Editing a nanobody against a Microbacterium DUF4143 protein

The target is a DUF4143 domain-containing protein from Microbacterium.

Target sequence: MTVANLRVVGFVVSELLKQQARSEHEYDLFHFRDRDGIEVDIVVELRDGSVLAFEVKAGSTVKSEHFRGLRFLRDRLGDRFLGGYVLNTASRGVAFGDRLGALPISALSEL

Starting nanobody, numbered sequentially along the chain: QVQLVESGGGLVQAGGSLRLSCAASGYISSINTIGWYRQAPGKERELVAGIYIAGGSTYYADSVKGRFTISRDNAKNTVYLQMNSLKPEDTAVYYCAARDFVDPGPKYWGQGTQVTVSS

In silico complex, binder last:
């Protein structure tokens, strides 16, 4: 919701696109909320319809409930879904099922 | 539950301009993009231009880049297509369409407005 969250997500998106050799991709950012109260903090949609999604959490502990909205988008969007990430203060990244994971914010700032 | 109403079509000479409007009403809070599509007789419907509602990013078919401009009125639920330097091959029925984020393509369609470009 805040400017700080948008700056962090912008940095993460830039780094992930470099790793996928997708330089110069245009994208749009938005908050997702459906009628049933499923929320995802930040959703990135590329011009080709591909999606990256992010939740921002203050803690360092990864919990399954942090991925509720990310799993919803993964399952709903199918092949459009490139990946979903919880950004937190932990020191290391953790994979959390198919195309889901947690990423430390500090690790991305070192690139 | 989303209704789209196009207006602004008509007959125009080649090189001329038209401005199409798409007024959206109903349950519009879920709409992610609004776009313009066109269909000429005997051809498939094709994307012309679109706009992301949240961020305002725009996109265009190659055949209209530099000639057409899509825009949105921030105070209204209305999307415009400014069509300049019109060519006879732009002759078509133009449709406004809206897409929910979770759907891969447009879900709601207007009835269409005819654009005819005479040589």

All structures and outcomes here come from computed predictions, not from measurements.

1. Relative to the starting sequence, F101L with V102L makes the predicted interaction with the target weaker. Both edits lie in the binder's CDR3 loop. Neither sequence can be placed reliably on the target, so contacts cannot explain the difference. The start remains the parent sequence, the best design so far and the basis of the next mutant.

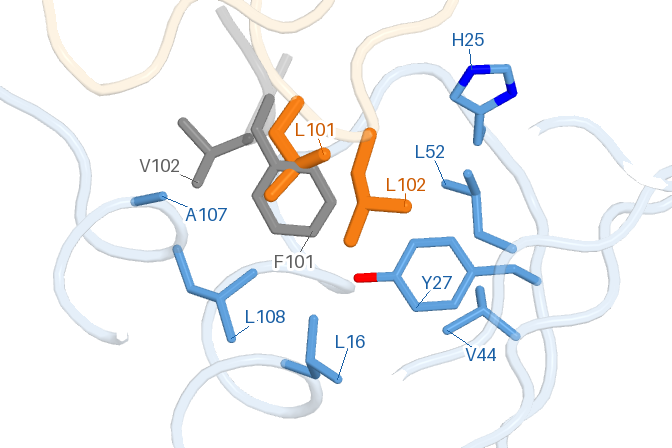
F101L and V102L near target L16, V44 and L52, with the old binder laid onto the new pose, old side chains gray, new ones orange and target residues blue. Here and below, any dashes link polar atoms that lie close in one sampled model; the description keeps to bonds found in a majority of the models.

2. The mutant combining V102L and P104R is predicted to gain affinity. CDR3 now has a defined position: L102 rests against target F32 and R76 and makes a backbone hydrogen bond to target R80, while R104 forms a salt bridge with target D79 and lies along R80. Either edit could be responsible, and both enter the parent sequence.

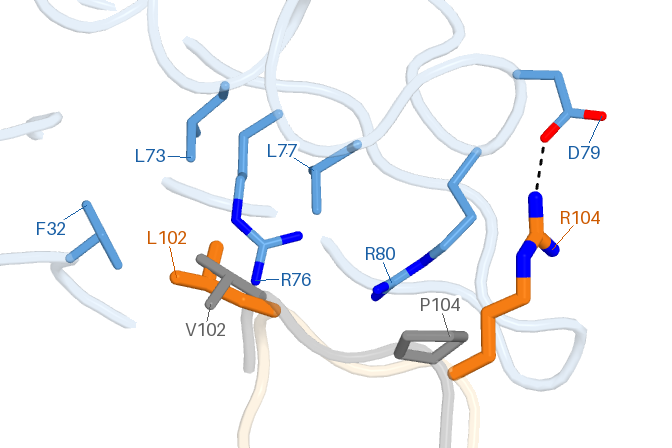
V102L and P104R beside target F32, R76, D79 and R80.

3. For F101L alone, the computed outcome is a binder likely looser than the parent sequence. Binder F101 sits in a largely hydrophobic pocket formed by target F30, F32, V43, E45, V51, L73 and L77. With leucine, no dependable binding mode emerges, probably because the smaller side chain cannot fill the space of the aromatic ring. F101 stays.

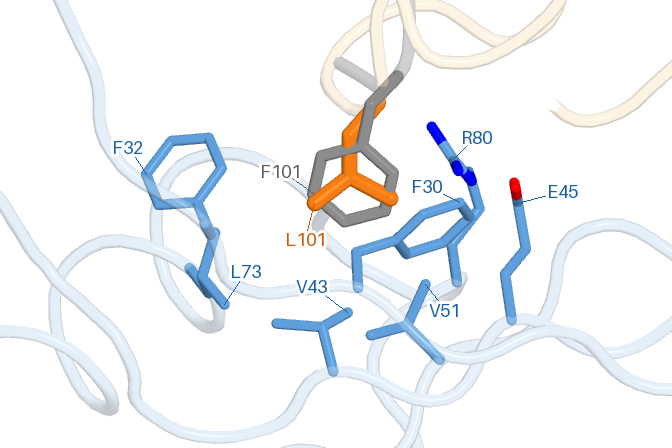
F101L among target F30, F32, V43, V51 and L73.

4. When L102I is applied, binding is expected to weaken. Isoleucine keeps leucine's contacts with target F32, R76 and R80, but the neighboring binder residue D103 loses its salt bridge to target R76. Branching closer to the backbone may shift the loop. The parent sequence keeps leucine.

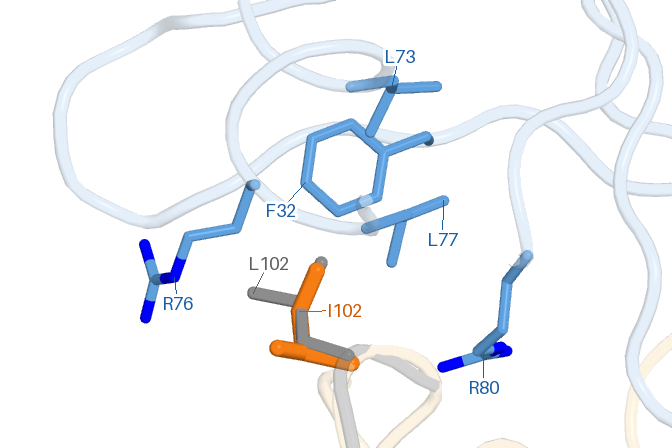
L102I beside target F32, R76 and R80.

5. The R99H mutant's predicted affinity decreases sharply. In CDR3, R99 forms a salt bridge with target E45, despite lying near the positive target R80. Histidine is shorter and mostly uncharged, so it probably cannot sustain that pairing, and the binder's placement becomes uncertain. The edit is dropped.

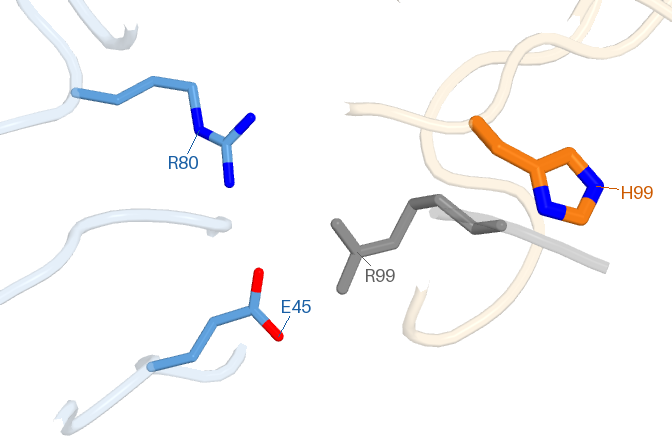
R99H with target E45 and R80.

6. Relative to the parent sequence, N32R in CDR1 makes the modelled interaction stronger. Asparagine touches target F30 and hydrogen-bonds to target E45; arginine keeps the F30 contact and reaches target D28 for a salt bridge. The longer, positive side chain seems to outweigh two losses elsewhere: binder Y59 leaves target R47, and binder L102 loses its backbone bond to target R80. N32R is carried forward.

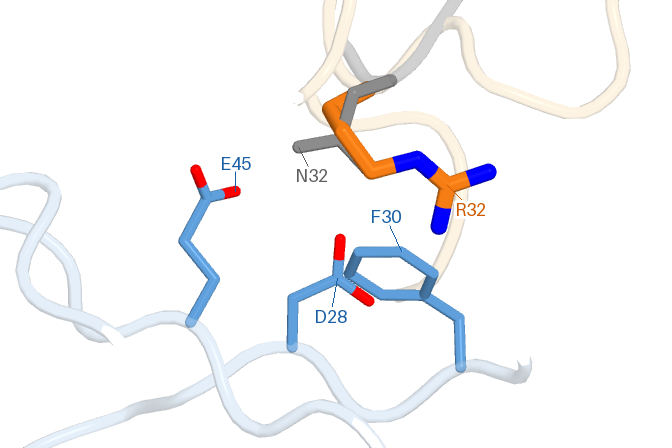
N32R with target D28, F30 and E45.

7. The S30N mutant is expected to gain affinity. Serine at this CDR1 position has no lasting contact, whereas asparagine lies against target F32 and hydrogen-bonds to the backbone of target R33. Its amide plausibly spans a gap that the shorter serine cannot. S30N joins the parent sequence.

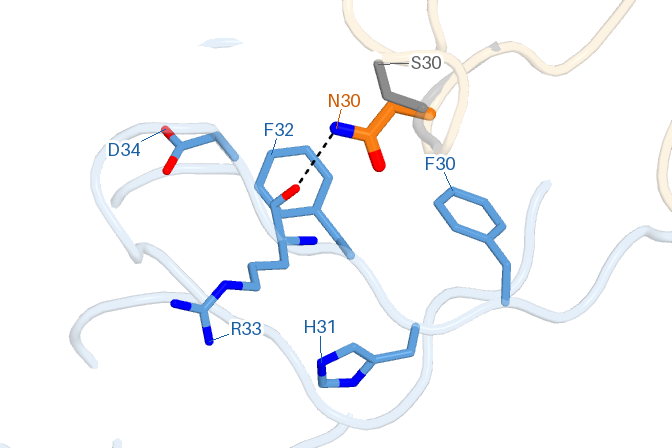
S30N alongside target F30 through D34.

8. For R32S with R104Y, the prediction is a much looser binder. In the current parent sequence, these arginines lie against target F30 and R80, respectively, although their earlier salt bridges are not seen. Replacing both leaves no reliable placement, and the damage cannot be divided between the CDR1 and CDR3 edits. Both arginines stay.

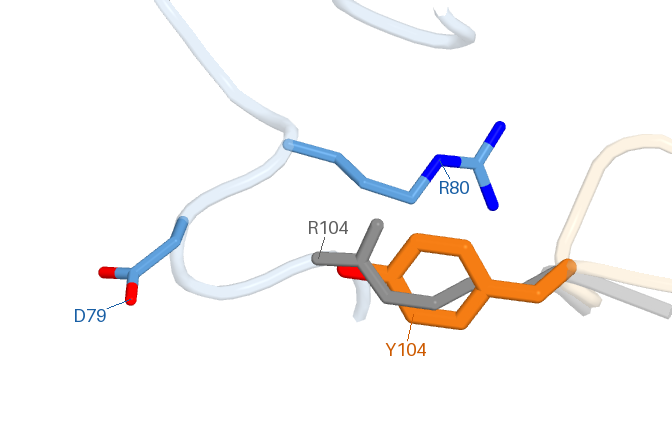
R104Y with target D79 and R80.

9. When L102I is applied to this newer parent sequence, predicted binding weakens greatly. Isoleucine still meets target R76 and gains a backbone bond to target R80, but loses target F32, while binder Y52 parts from target R47. The lost contacts differ from those in mutant 4, yet both results suggest that leucine's shape suits this site better than its isomer's. L102 is retained.

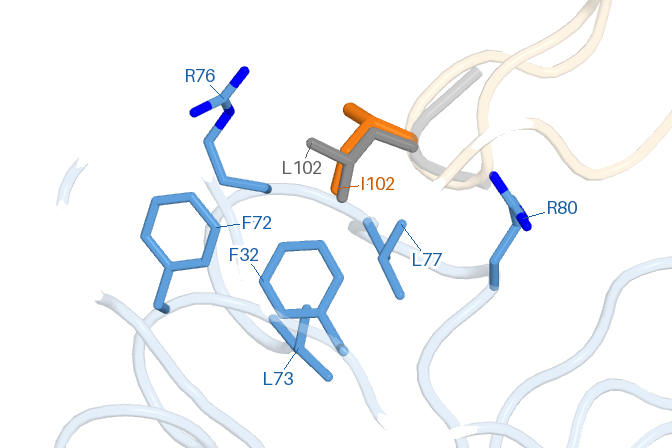
L102I among target F32, F72, R76 and R80.

10. The R32N mutant's computed affinity falls steeply. This reversion restores the hydrogen bond to target E45 but gives up contact with target F30. Elsewhere, binder Y52 reaches target D28, and binder L102 gains target F72 and a backbone bond to R80. More contacts therefore need not mean a better design, and R32 stays.

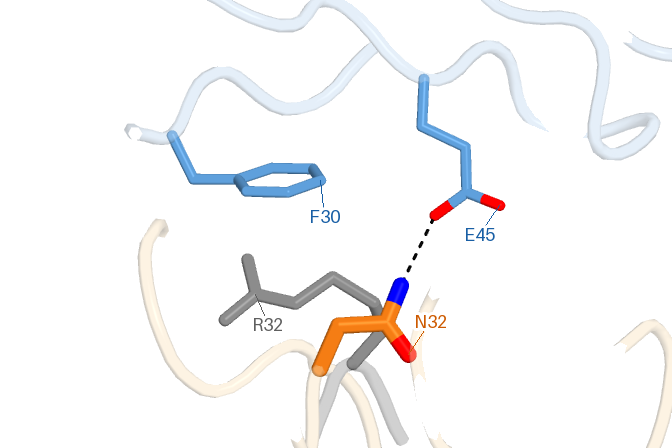
R32N with target F30 and E45.

11. Relative to the parent sequence, R32G makes the predicted interaction far weaker. Glycine has no side chain to lay against target F30. Binder F101 also loses target L73, and binder Y52 trades target R47 for D28; new hydrogen bonds to target R35 and R80 do not compensate. Every shorter residue tried at binder position 32 accompanies a poorer result, suggesting that arginine's reach or charge matters. The edit is rejected.

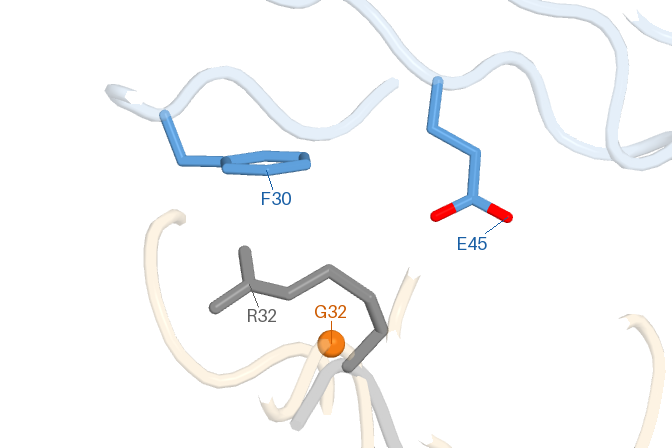
R32G with target F30 and E45.

12. The Y52R mutant is predicted to keep about the same affinity as the parent sequence. This CDR2 edit exchanges packing against target R47 for a salt bridge with target D28. Binder Y27 also gains target R33, and binder L102 gains target F72 and a backbone bond to R80. The gains may merely offset the loss of the tyrosine contact, and the parent sequence is unchanged.

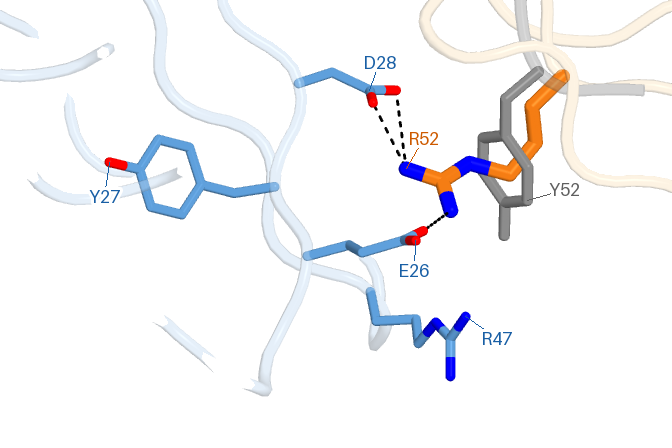
Y52R near target E26, Y27, D28 and R47.

13. For N30Q, R99N and D103N together, the computed outcome is a far looser binder. In the parent sequence, N30 engages target F32 and R33, R99 pairs with target E45, and D103 only grazes target R76 and R80. The mutant has no trustworthy placement. Losing R99 is a plausible cause, given mutant 5, but the three effects are not separated. None of the edits is kept.

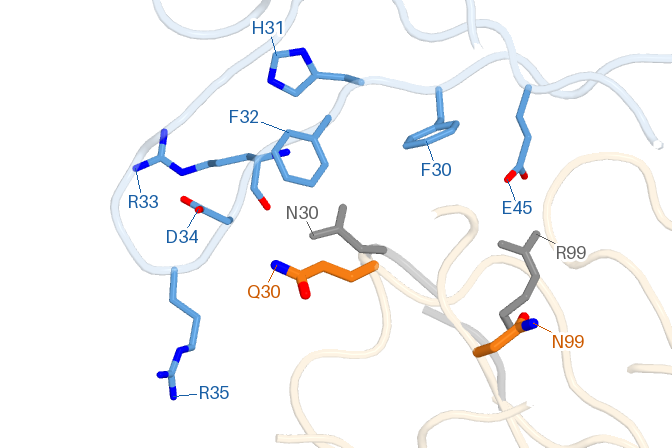
N30Q and R99N near target F32, R33 and E45, with the mutant laid onto the earlier design's pose.

14. When R99G is applied, binding is expected to weaken severely. Glycine removes the side chain that pairs with target E45, and the binder again lacks a well-defined position. Histidine, asparagine and glycine all lack arginine's length and steady positive charge, which supports the inference that this salt bridge anchors CDR3. R99 remains.

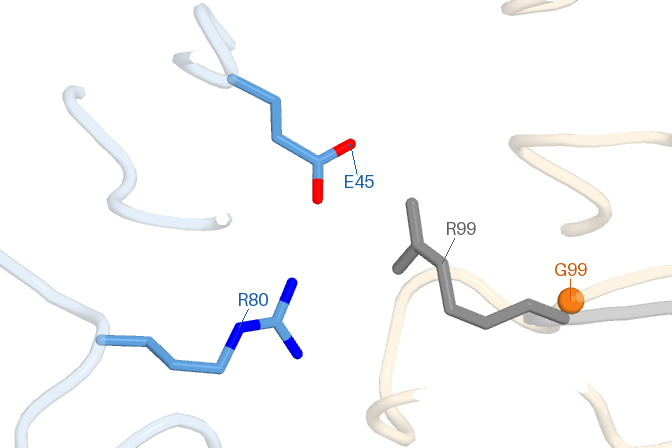
R99G with target E45 and R80.

15. With S29Y, Y52R and S57V together, predicted affinity increases. In CDR1, S29 only brushes target R33, whereas tyrosine lies against it and hydrogen-bonds to target H31. In CDR2, R52 packs and pairs with target D28, though it sits near the like-charged target R47, which Y52 touched. V57 trades serine's hydrogen bond to R47 for contact with target H25, and binder L102 gains target F72. Y52R alone is about neutral, so the benefit probably needs at least one of its companions. All three are carried forward.

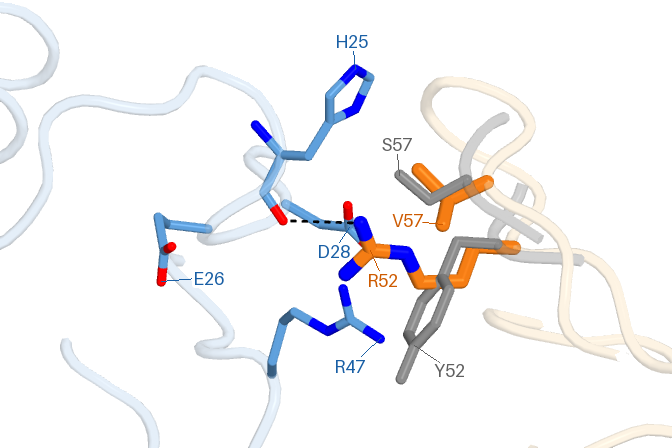
Y52R and S57V with target H25, E26, D28 and R47.

16. The mutant combining A54G, V57G and R104Y is predicted to suffer a large loss of affinity. In CDR2, G54 scarcely reaches target D28, where alanine rested, and G57 loses target H25. In CDR3, Y104 still touches target R80 but lacks the salt bridge that R104 makes with target D79 in this parent sequence. Binder Y27 loses target D34, and binder Y29 swaps its bond to target H31 for contact with F32. Lost packing, lost charge and added flexibility may all contribute. The edits are discarded.

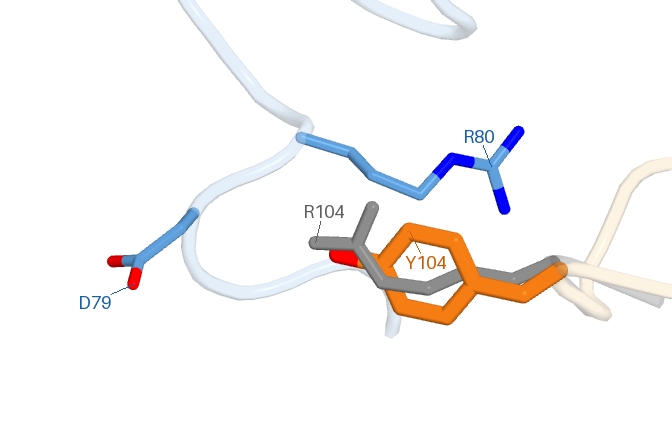
R104Y beside target D79 and R80.

The best design overall is mutant 15, which carries S29Y, S30N, N32R, Y52R, S57V, V102L and P104R. It has a confidently modelled interface and is predicted to bind far better than the start.

Final sequence: QVQLVESGGGLVQAGGSLRLSCAASGYIYNIRTIGWYRQAPGKERELVAGIRIAGGVTYYADSVKGRFTISRDNAKNTVYLQMNSLKPEDTAVYYCAARDFLDRGPKYWGQGTQVTVSS

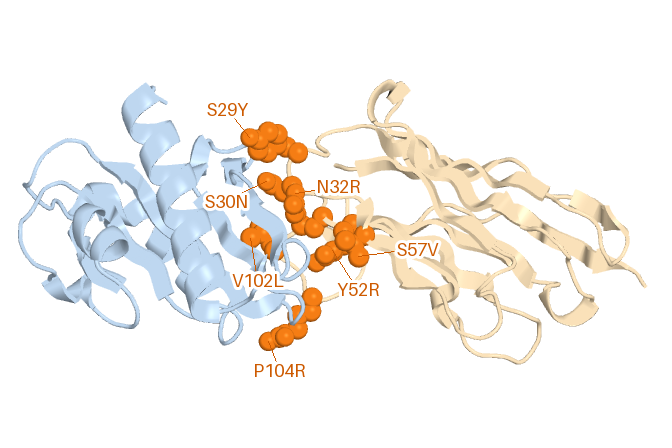
The whole final complex, with the target pale blue, the binder pale orange and side chains that differ from the start as orange spheres.

Against this target, the predictions favor a CDR3 with a hydrophobic center and charged flanks. Binder F101 fills the pocket between the target's strands and helix, and L102 covers target F32, F72 and R76. Around them, binder R99, D103 and R104 pair with target E45, R76 and D79, respectively; of these three, only R99 is tested by single edits.

In CDR1, they favor asparagine at position 30 to bond with the backbone of target R33, and arginine at 32 to lie against target F30. Binder Y29, R52 and V57 extend the interface to target H31, D28 and H25 with aromatic, positive and small hydrophobic side chains, although their benefit appears only as a group.

The predictions argue against shortening the binder's arginines at 32 and 99, replacing the ring at 101 with leucine, using isoleucine at 102, and combining glycines in CDR2 with tyrosine at 104. They favor adding contacts at the edges while keeping these central side chains intact.